The target is a Nif11 domain-containing protein from Synechococcaceae.

Target sequence: MSLKFILKDDPLLQKEVKQCQNPAAICEMARKLGIKLTQADLLRIEAQTTLCLTDEELERWFETPYHERFLISLEVKQLNLAAR

Starting minibinder: QNNILSSLELAEIASKKAYKRWKSEGPPILYLTEIENFLNETRKEIRGEKGDEYSAKFKKKKKKFEKSGSIADFRELLKLAIEIVDEILAELQ

In silico complex, binder last:
């Protein structure tokens, strides 16, 4: 089950994601949905996304709130899965 | 790639001043500290001295980045973090 697709069609869940300020908060939200997601998963996904950024993008990356970095990282992961 | 660029462009309005802070004191330090804390917690699950070696290696490269402030050193830290996470996942199998 892809968390990105669930978020896309659920405005209340999108609002809850915006309140998540760290990976632990995302893991708690995923647990409530029955989705297995660890902090290791989130760190790996974010690190992989960060490595894909250009130098210009990277310079502004950490000005982006955590919940936005999380959503971007899900999008990049989804693209990588589709490319298999 | 459009989604990544669009999100970062929205964040650009925040401040270009943060770029100078990023190089010496700013948000990458907080993010690196979060990764370091995670690695320290998971080394208990890596057998033997290997977990201690990963933690020490990450800390050493983090200090190198803290001195240089360079994007290249930051990327090296991220590559090491991925390598360590992949090794943890492999040992759990």
């Amino acid at each position: 089950m892809s968390l990105k697709f669930i978020l896309k069609d659920d405005p209340l869940l999108q609002k809850e994601v915006k309140q998540c300020q760290n990976p632990a908060a995302i893991c708690e939200m995923a647990r409530k949905l029955g989705i297995k997601l660890t902090q290791a998963d989130l760190l790996r996904i974010e690190a992989q996304t960060t490595l894909c950024l250009t130098d210009e993008e990277l310079e502004r990356w950490f000005e982006t709130p955590y919940h936005e970095r999380f959503l971007i990282s899900l999008e990049v992961k989804q693209l990588n899965l589709a490319a298999r | 790639q459009n989604n990544i660029l669009s999100s970062l462009e929205l964040a650009e309005i925040a401040s270009k001043k943060a770029y100078k802070r990023w190089k010496s004191e700013g948000p990458p330090i907080l993010y690196l500290t979060e990764i370091e804390n995670f690695l320290n917690e998971t080394r208990k699950e890596i057998r033997g001295e290997k977990g201690d070696e990963y933690s020490a290696k990450f800390k050493k490269k983090k200090k190198k980045f803290e001195k240089s402030g360079s994007i290249a050193d930051f990327r090296e830290l991220l590559k090491l973090a991925i390598e360590i996470v992949d090794e943890i996942l492999a040992e759990l199998q």

Every structure and binding outcome here is predicted, not measured.

## Design 1

Q: If the binder carries Y to R at position 31, F to H at 74 and K to M at 79, does binding get stronger?

A: No, it is predicted to weaken. Neither this variant nor the starting design docks convincingly, so contacts cannot explain why. The start remains the incumbent, the best design so far.

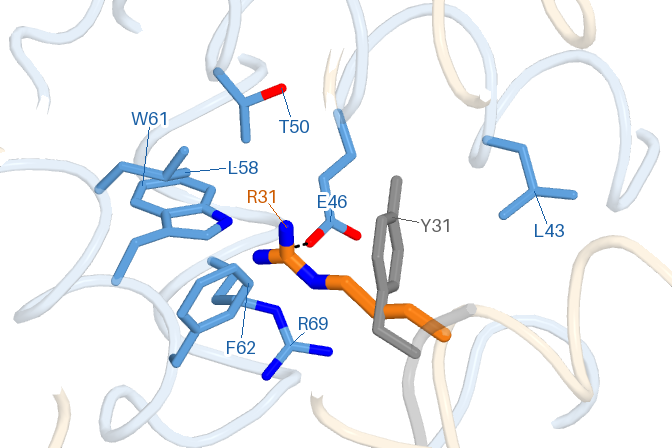
Y to R at position 31 (old side chain gray, new orange), with target residues including E46 and F62 in blue. The close-ups each come from a single predicted structure, whose polar contacts are dashed; only those that persist from model to model count as bonds in the text.

## Design 2

Q: Would skipping L to Q at position 5, Y to I at 19 and F to W at 74 mean missing a better binder?

A: No, predicted binding declines. Again there is no reliable interface to interpret.

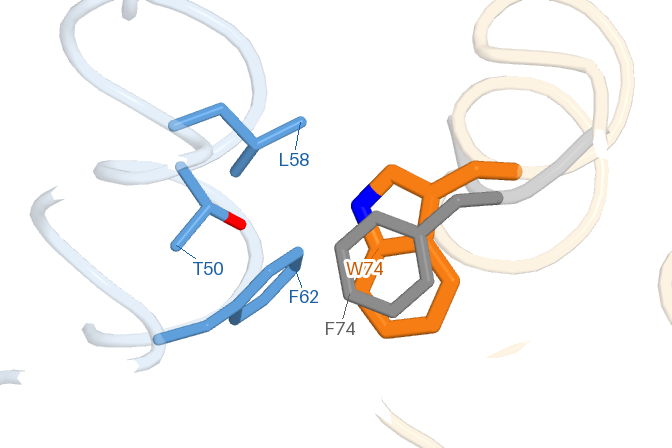
F to W at position 74, with target T50, L58 and F62.

## Design 3

Q: How do L to F at position 8, A to Y at 14 and L to F at 78 affect the favorability of binding?

A: It goes down in the prediction. With three added aromatic rings, the binder's placement remains uncertain.

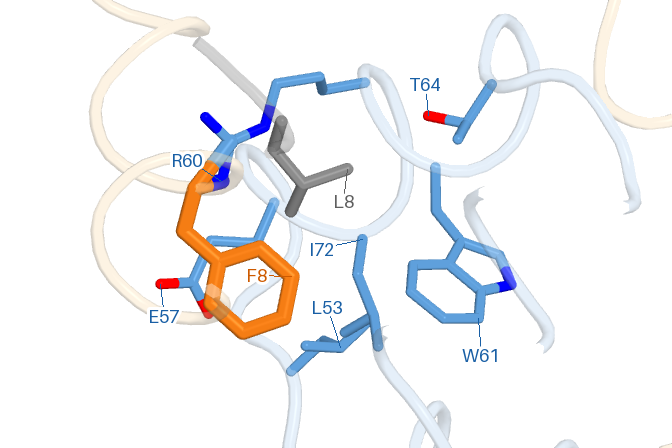
L to F at position 8, with target residues including L53, E57 and W61.

## Design 4

Q: How does P to A at position 27, with K to R at 50 and V to M at 85, rank against the incumbent?

A: Far above it in predicted binding, and all three substitutions carry forward. The binder now docks in a defined way. M85, in its fourth helix, rests against target A40, L43 and R44. Binder A27, in helix 2, grazes target F62, while R50 makes no lasting contact.

Methionine's long, flexible side chain may reach surface that valine cannot, and removing proline may steady helix 2. Their contributions cannot be separated.

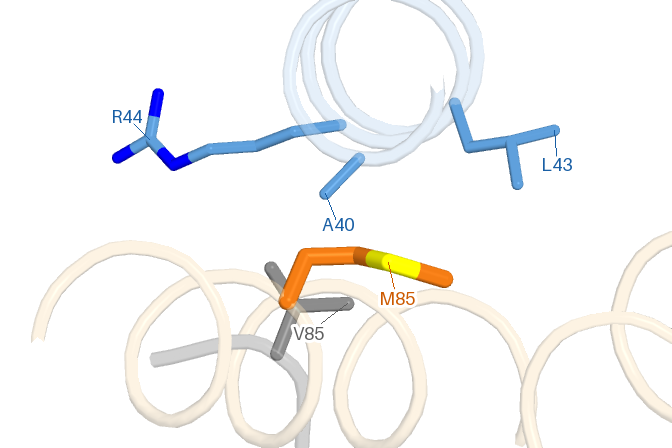
V to M at position 85, with target A40, L43 and R44.

## Design 5

Q: Does binding strengthen with K to Y at position 17, K to E at 79 and I to M at 82?

A: No, it is predicted to weaken sharply, and the defined docking disappears. In the incumbent, K79 lies against target L51 and I82 against target A47 and Q48, while K17 has no steady partner. Reversing a charge or reshaping a hydrophobic contact could unseat helix 4.

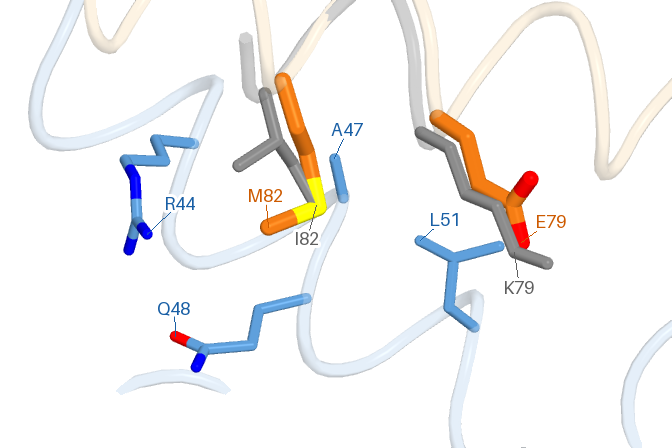
I to M at position 82 and K to E at 79, with target R44, A47, Q48 and L51.

## Design 6

Q: Would passing over P to L at position 28 and F to Y at 38 mean missing a better binder?

A: Yes, predicted binding improves, and both are kept. Their target partners are unchanged: F62 for position 28, and Q39, A40 and L43 for 38. But the binder shifts. Its Y19 leaves target E59, which gains a salt bridge to binder R21 and a backbone-to-backbone hydrogen bond with binder K23.

Tyrosine preserves the aromatic ring, and replacing another proline may help the neighboring loop settle, so the benefit could be indirect.

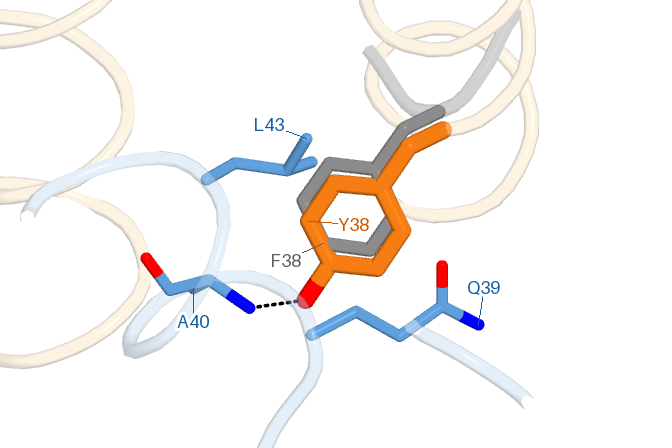
F to Y at position 38, with target Q39, A40 and L43.

## Design 7

Q: What happens to the favorability of binding with W to I at position 22, K to N at 23 and L to F at 78?

A: It is predicted to fall steeply. Binder N23 loses lysine's contacts with target E59, R60 and E63. Binder I22 and F78 keep their old partners and both reach target F62, yet helix 4 loses contacts with target L58, L51 and T38. The bulkier F78 may push its neighbors away.

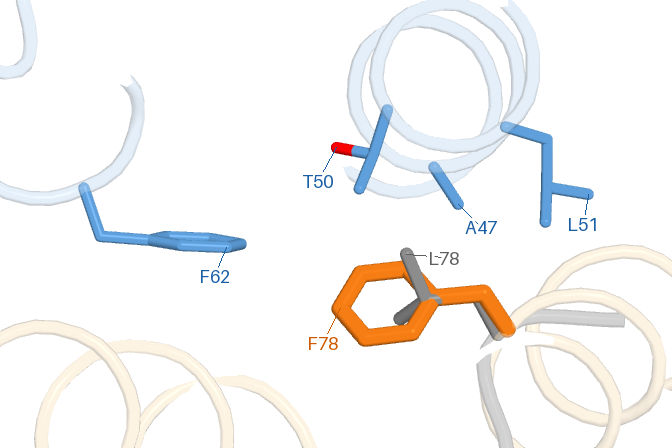
L to F at position 78, with target A47, T50, L51 and F62.

## Design 8

Q: Where does F to V at position 74, with I to A at 82, rank against the incumbent?

A: Far below it in predicted binding. Binder F74 covers target T50, L58 and F62, whereas valine only brushes L58. At 82, alanine keeps target A47 but loses R44 and Q48. The binder's R21 and K23 also let go of target E59. Shrinking both hydrophobic side chains probably leaves the interface underfilled.

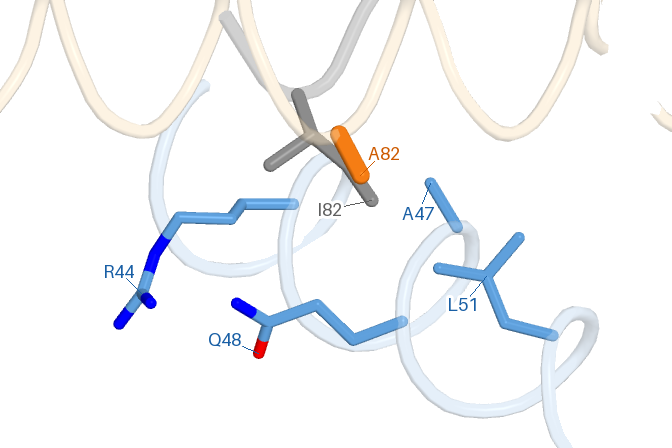
I to A at position 82, with target R44, A47, Q48 and L51.

## Design 9

Q: If the binder carries K to A at position 79, D to P at 86 and I to V at 88, does it bind more tightly?

A: No, it is expected to bind much more weakly. Binder A79 hardly reaches target L51, P86 loses aspartate's salt bridge to target R44, and V88 gives up packing against target A40. The binder also shifts. Proline lacks a backbone hydrogen-bond donor and may distort helix 4.

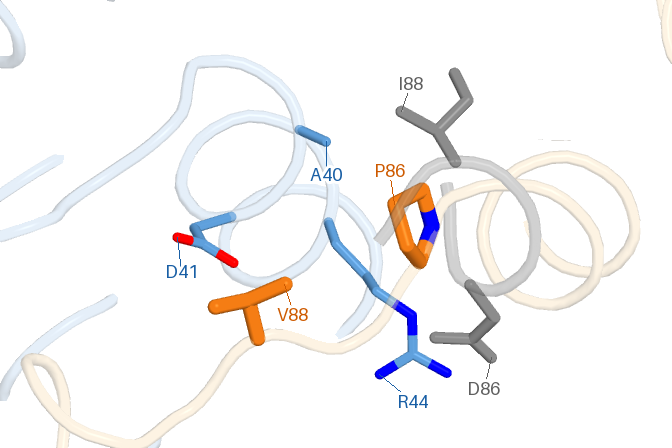
D to P at position 86 and I to V at 88, with target A40, D41 and R44.

## Design 10

Q: Would dropping K to R at position 23 and A to Y at 27 mean losing a better binder?

A: No, predicted binding is about the same, and the incumbent stays. Binder Y27 extends beyond target F62 to E63, T64 and P65, but R23 loses lysine's contacts, including the backbone bond to target E59. Gain and loss may cancel.

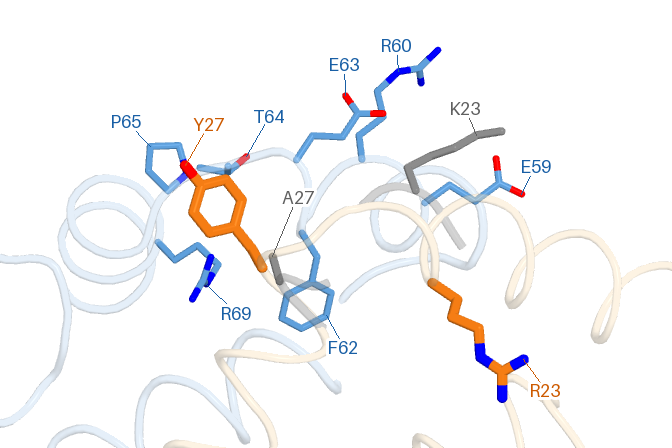
A to Y at position 27 and K to R at 23, with target residues including E59, F62 and E63.

## Design 11

Q: How is the favorability of binding affected by A to I at position 81, D to S at 86 and L to I at 89?

A: It goes up in the prediction, making this the incumbent. Binder I81 reaches target A47, where alanine had no steady contact. Binder I89 retains target A40 and D41 and adds R44, while S86 replaces the salt bridge to R44 with a hydrogen bond.

Binder I35 and L78 also gain contact with target L43 and A47, respectively. Fuller hydrophobic packing plausibly outweighs the lost charge pair.

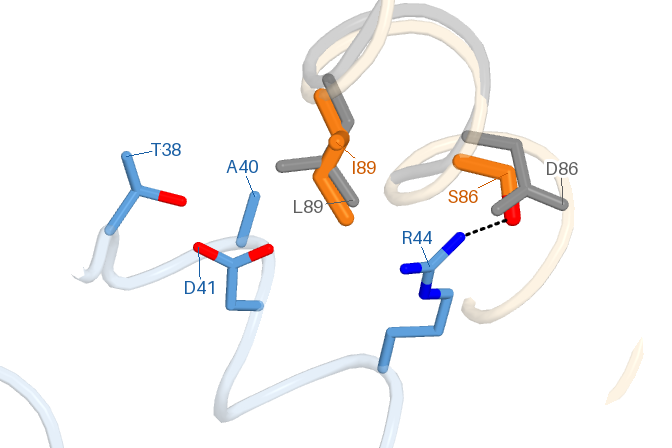
L to I at position 89 and D to S at 86, with target T38, A40, D41 and R44.

## Design 12

Q: How should A to L at position 27, with Y to H at 31, rank against the incumbent?

A: Below it in modelled binding. Binder Y31 lies against target E46 and F62, and histidine trades that for a hydrogen bond to target R69. Binder L27, though larger than alanine, only skims F62. The binder moves, breaking its K23 backbone bond to target E59. The new polar contact seems a poor substitute for tyrosine's packing.

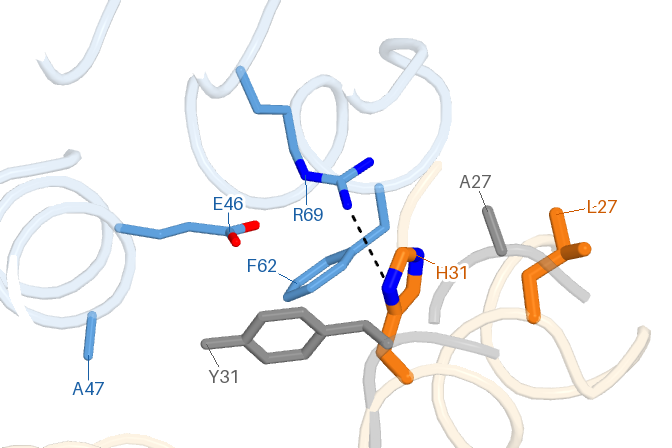
Y to H at position 31 and A to L at 27, with target E46, A47, F62 and R69.

## Design 13

Q: Do I to R at position 89 and L to I at 92 strengthen binding?

A: No, it is predicted to stay about the same, and neither is kept. Binder R89 forms a salt bridge with target D41, and I92 sits more fully against target T38. However, position 89 loses target A40 and R44, and binder I82 and S86 also lose R44. These losses may offset the new charge pair.

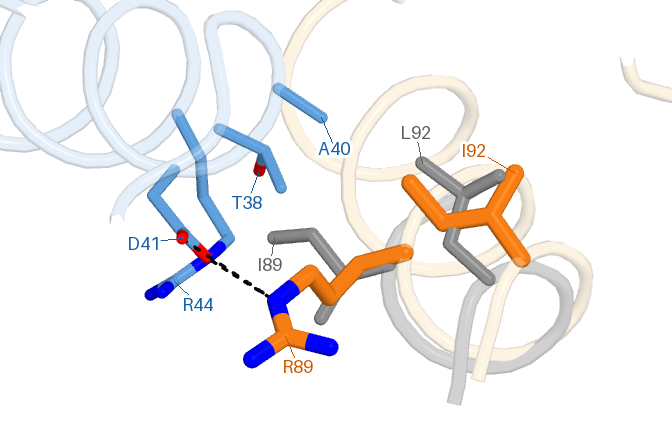
I to R at position 89 and L to I at 92, with target T38, A40, D41 and R44.

## Design 14

Q: Would leaving out A to Q at position 27, L to V at 28 and L to Y at 78 mean missing a better binder?

A: No, predicted binding declines greatly, and the variant has no dependable placement. The incumbent's A27 and L28 meet target F62, while its L78 fits against target A47, T50 and L51. Tyrosine may be too bulky or polar there, though the other substitutions could also contribute.

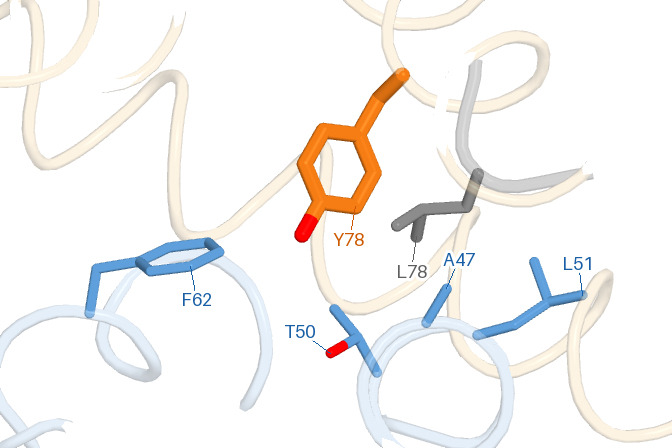
L to Y at position 78, overlaid on the incumbent's pose, with target A47, T50, L51 and F62.

## Design 15

Q: What do Y to K at position 38 and I to L at 81 do to the favorability of binding?

A: They are predicted to lower it. Binder K38 keeps target Q39 and L43 but loses A40. Binder L81 still meets target A47, yet I35 loses target L43 and L78 loses A47. A broad ring at 38 and isoleucine's branching at 81 may better support the surrounding packing.

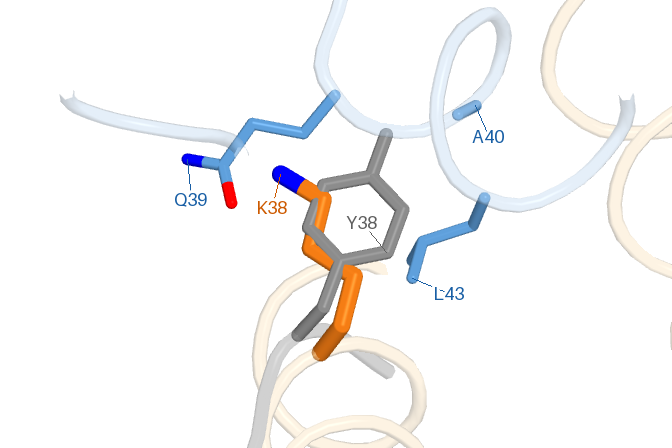
Y to K at position 38, with target Q39, A40 and L43.

## Design 16

Q: Where does Y to H at position 31, with E to K at 34 and Y to V at 38, rank against the incumbent?

A: Far below it in computed binding. Binder H31 loses target F62 and only grazes L43 and E46. Binder K34 loses target P23 and scarcely reaches N22, and V38 retains only target Q39. The binder shifts, probably because helix 2 has lost so much contact surface.

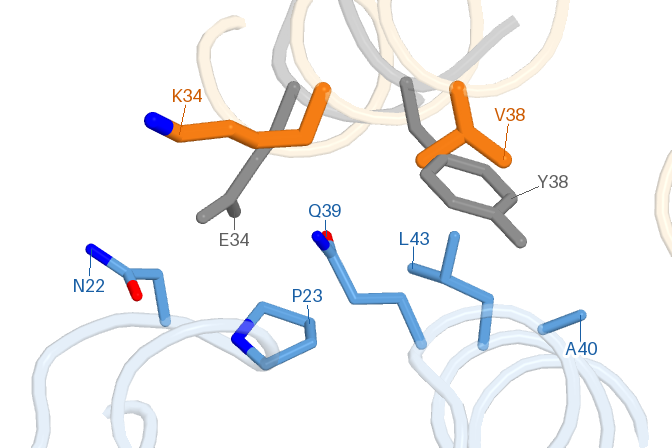
Y to V at position 38 and E to K at 34, with target N22, P23, Q39, A40 and L43.

## Design 17

Q: Does binding get stronger with E to Y at position 34, R to K at 75 and K to N at 79?

A: No, predicted binding stays about level, and the incumbent remains. Binder Y34 adds hydrogen bonds to target Q39 and the A24 backbone. Binder K75 keeps the salt bridge to target D55 but loses arginine's bond to the L53 backbone, and N79 hardly reaches target L51. The changes may balance.

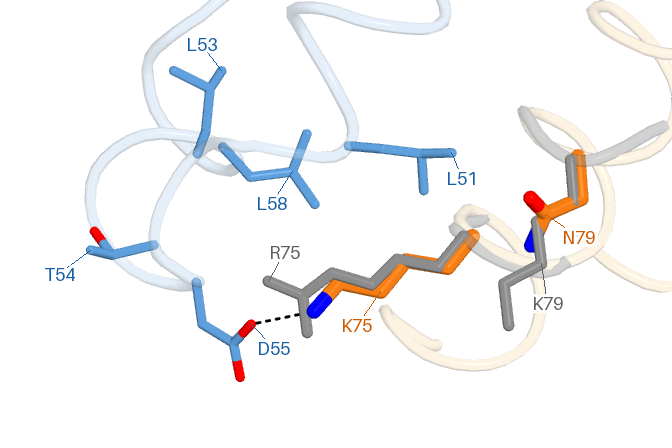
R to K at position 75 and K to N at 79, with target residues including L51, L53 and D55.

## What this target wants

Design 11 is the best overall. It combines the substitutions from designs 4, 6 and 11, has a confidently modelled interface, and is predicted to bind far better than the start.

Final sequence: QNNILSSLELAEIASKKAYKRWKSEGALILYLTEIENYLNETRKEIRGERGDEYSAKFKKKKKKFEKSGSIADFRELLKLIIEIMSEIIAELQ

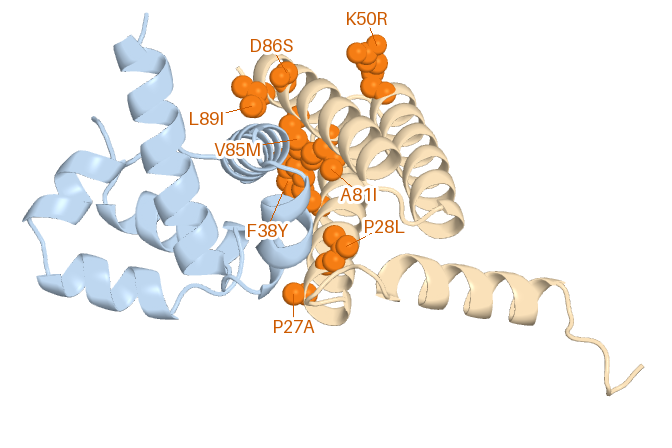
The final complex, with the target pale blue, the binder pale orange and side chains that differ from the start as orange spheres.

Because the substitutions come in groups, preferences at single positions are inferences. The predictions favor a hydrophobic face on binder helix 4: F74 against target L58 and F62, then aliphatic L78, I81, I82, M85, I88 and I89 along the target helix from L51 back to A40. At the edges, binder R75 pairs its positive charge with target D55, K79 lays a long chain against target L51, and a small polar S86 suffices beside target R44.

On binder helix 2, they favor alanine at 27 and leucine at 28 beside target F62, with broad tyrosine rings at 31 (against target E46 and F62) and 38 (against target Q39, A40 and L43). In the preceding loop, binder R21 and K23 hold target E59 through charge and backbone hydrogen bonding.

The predictions argue against prolines in the contacting helices, aromatic rings at 78, smaller side chains at 74 and 82, and giving up the tyrosines at 31 and 38. They show no gain from designs that add a salt bridge or hydrogen bond at the expense of existing packing.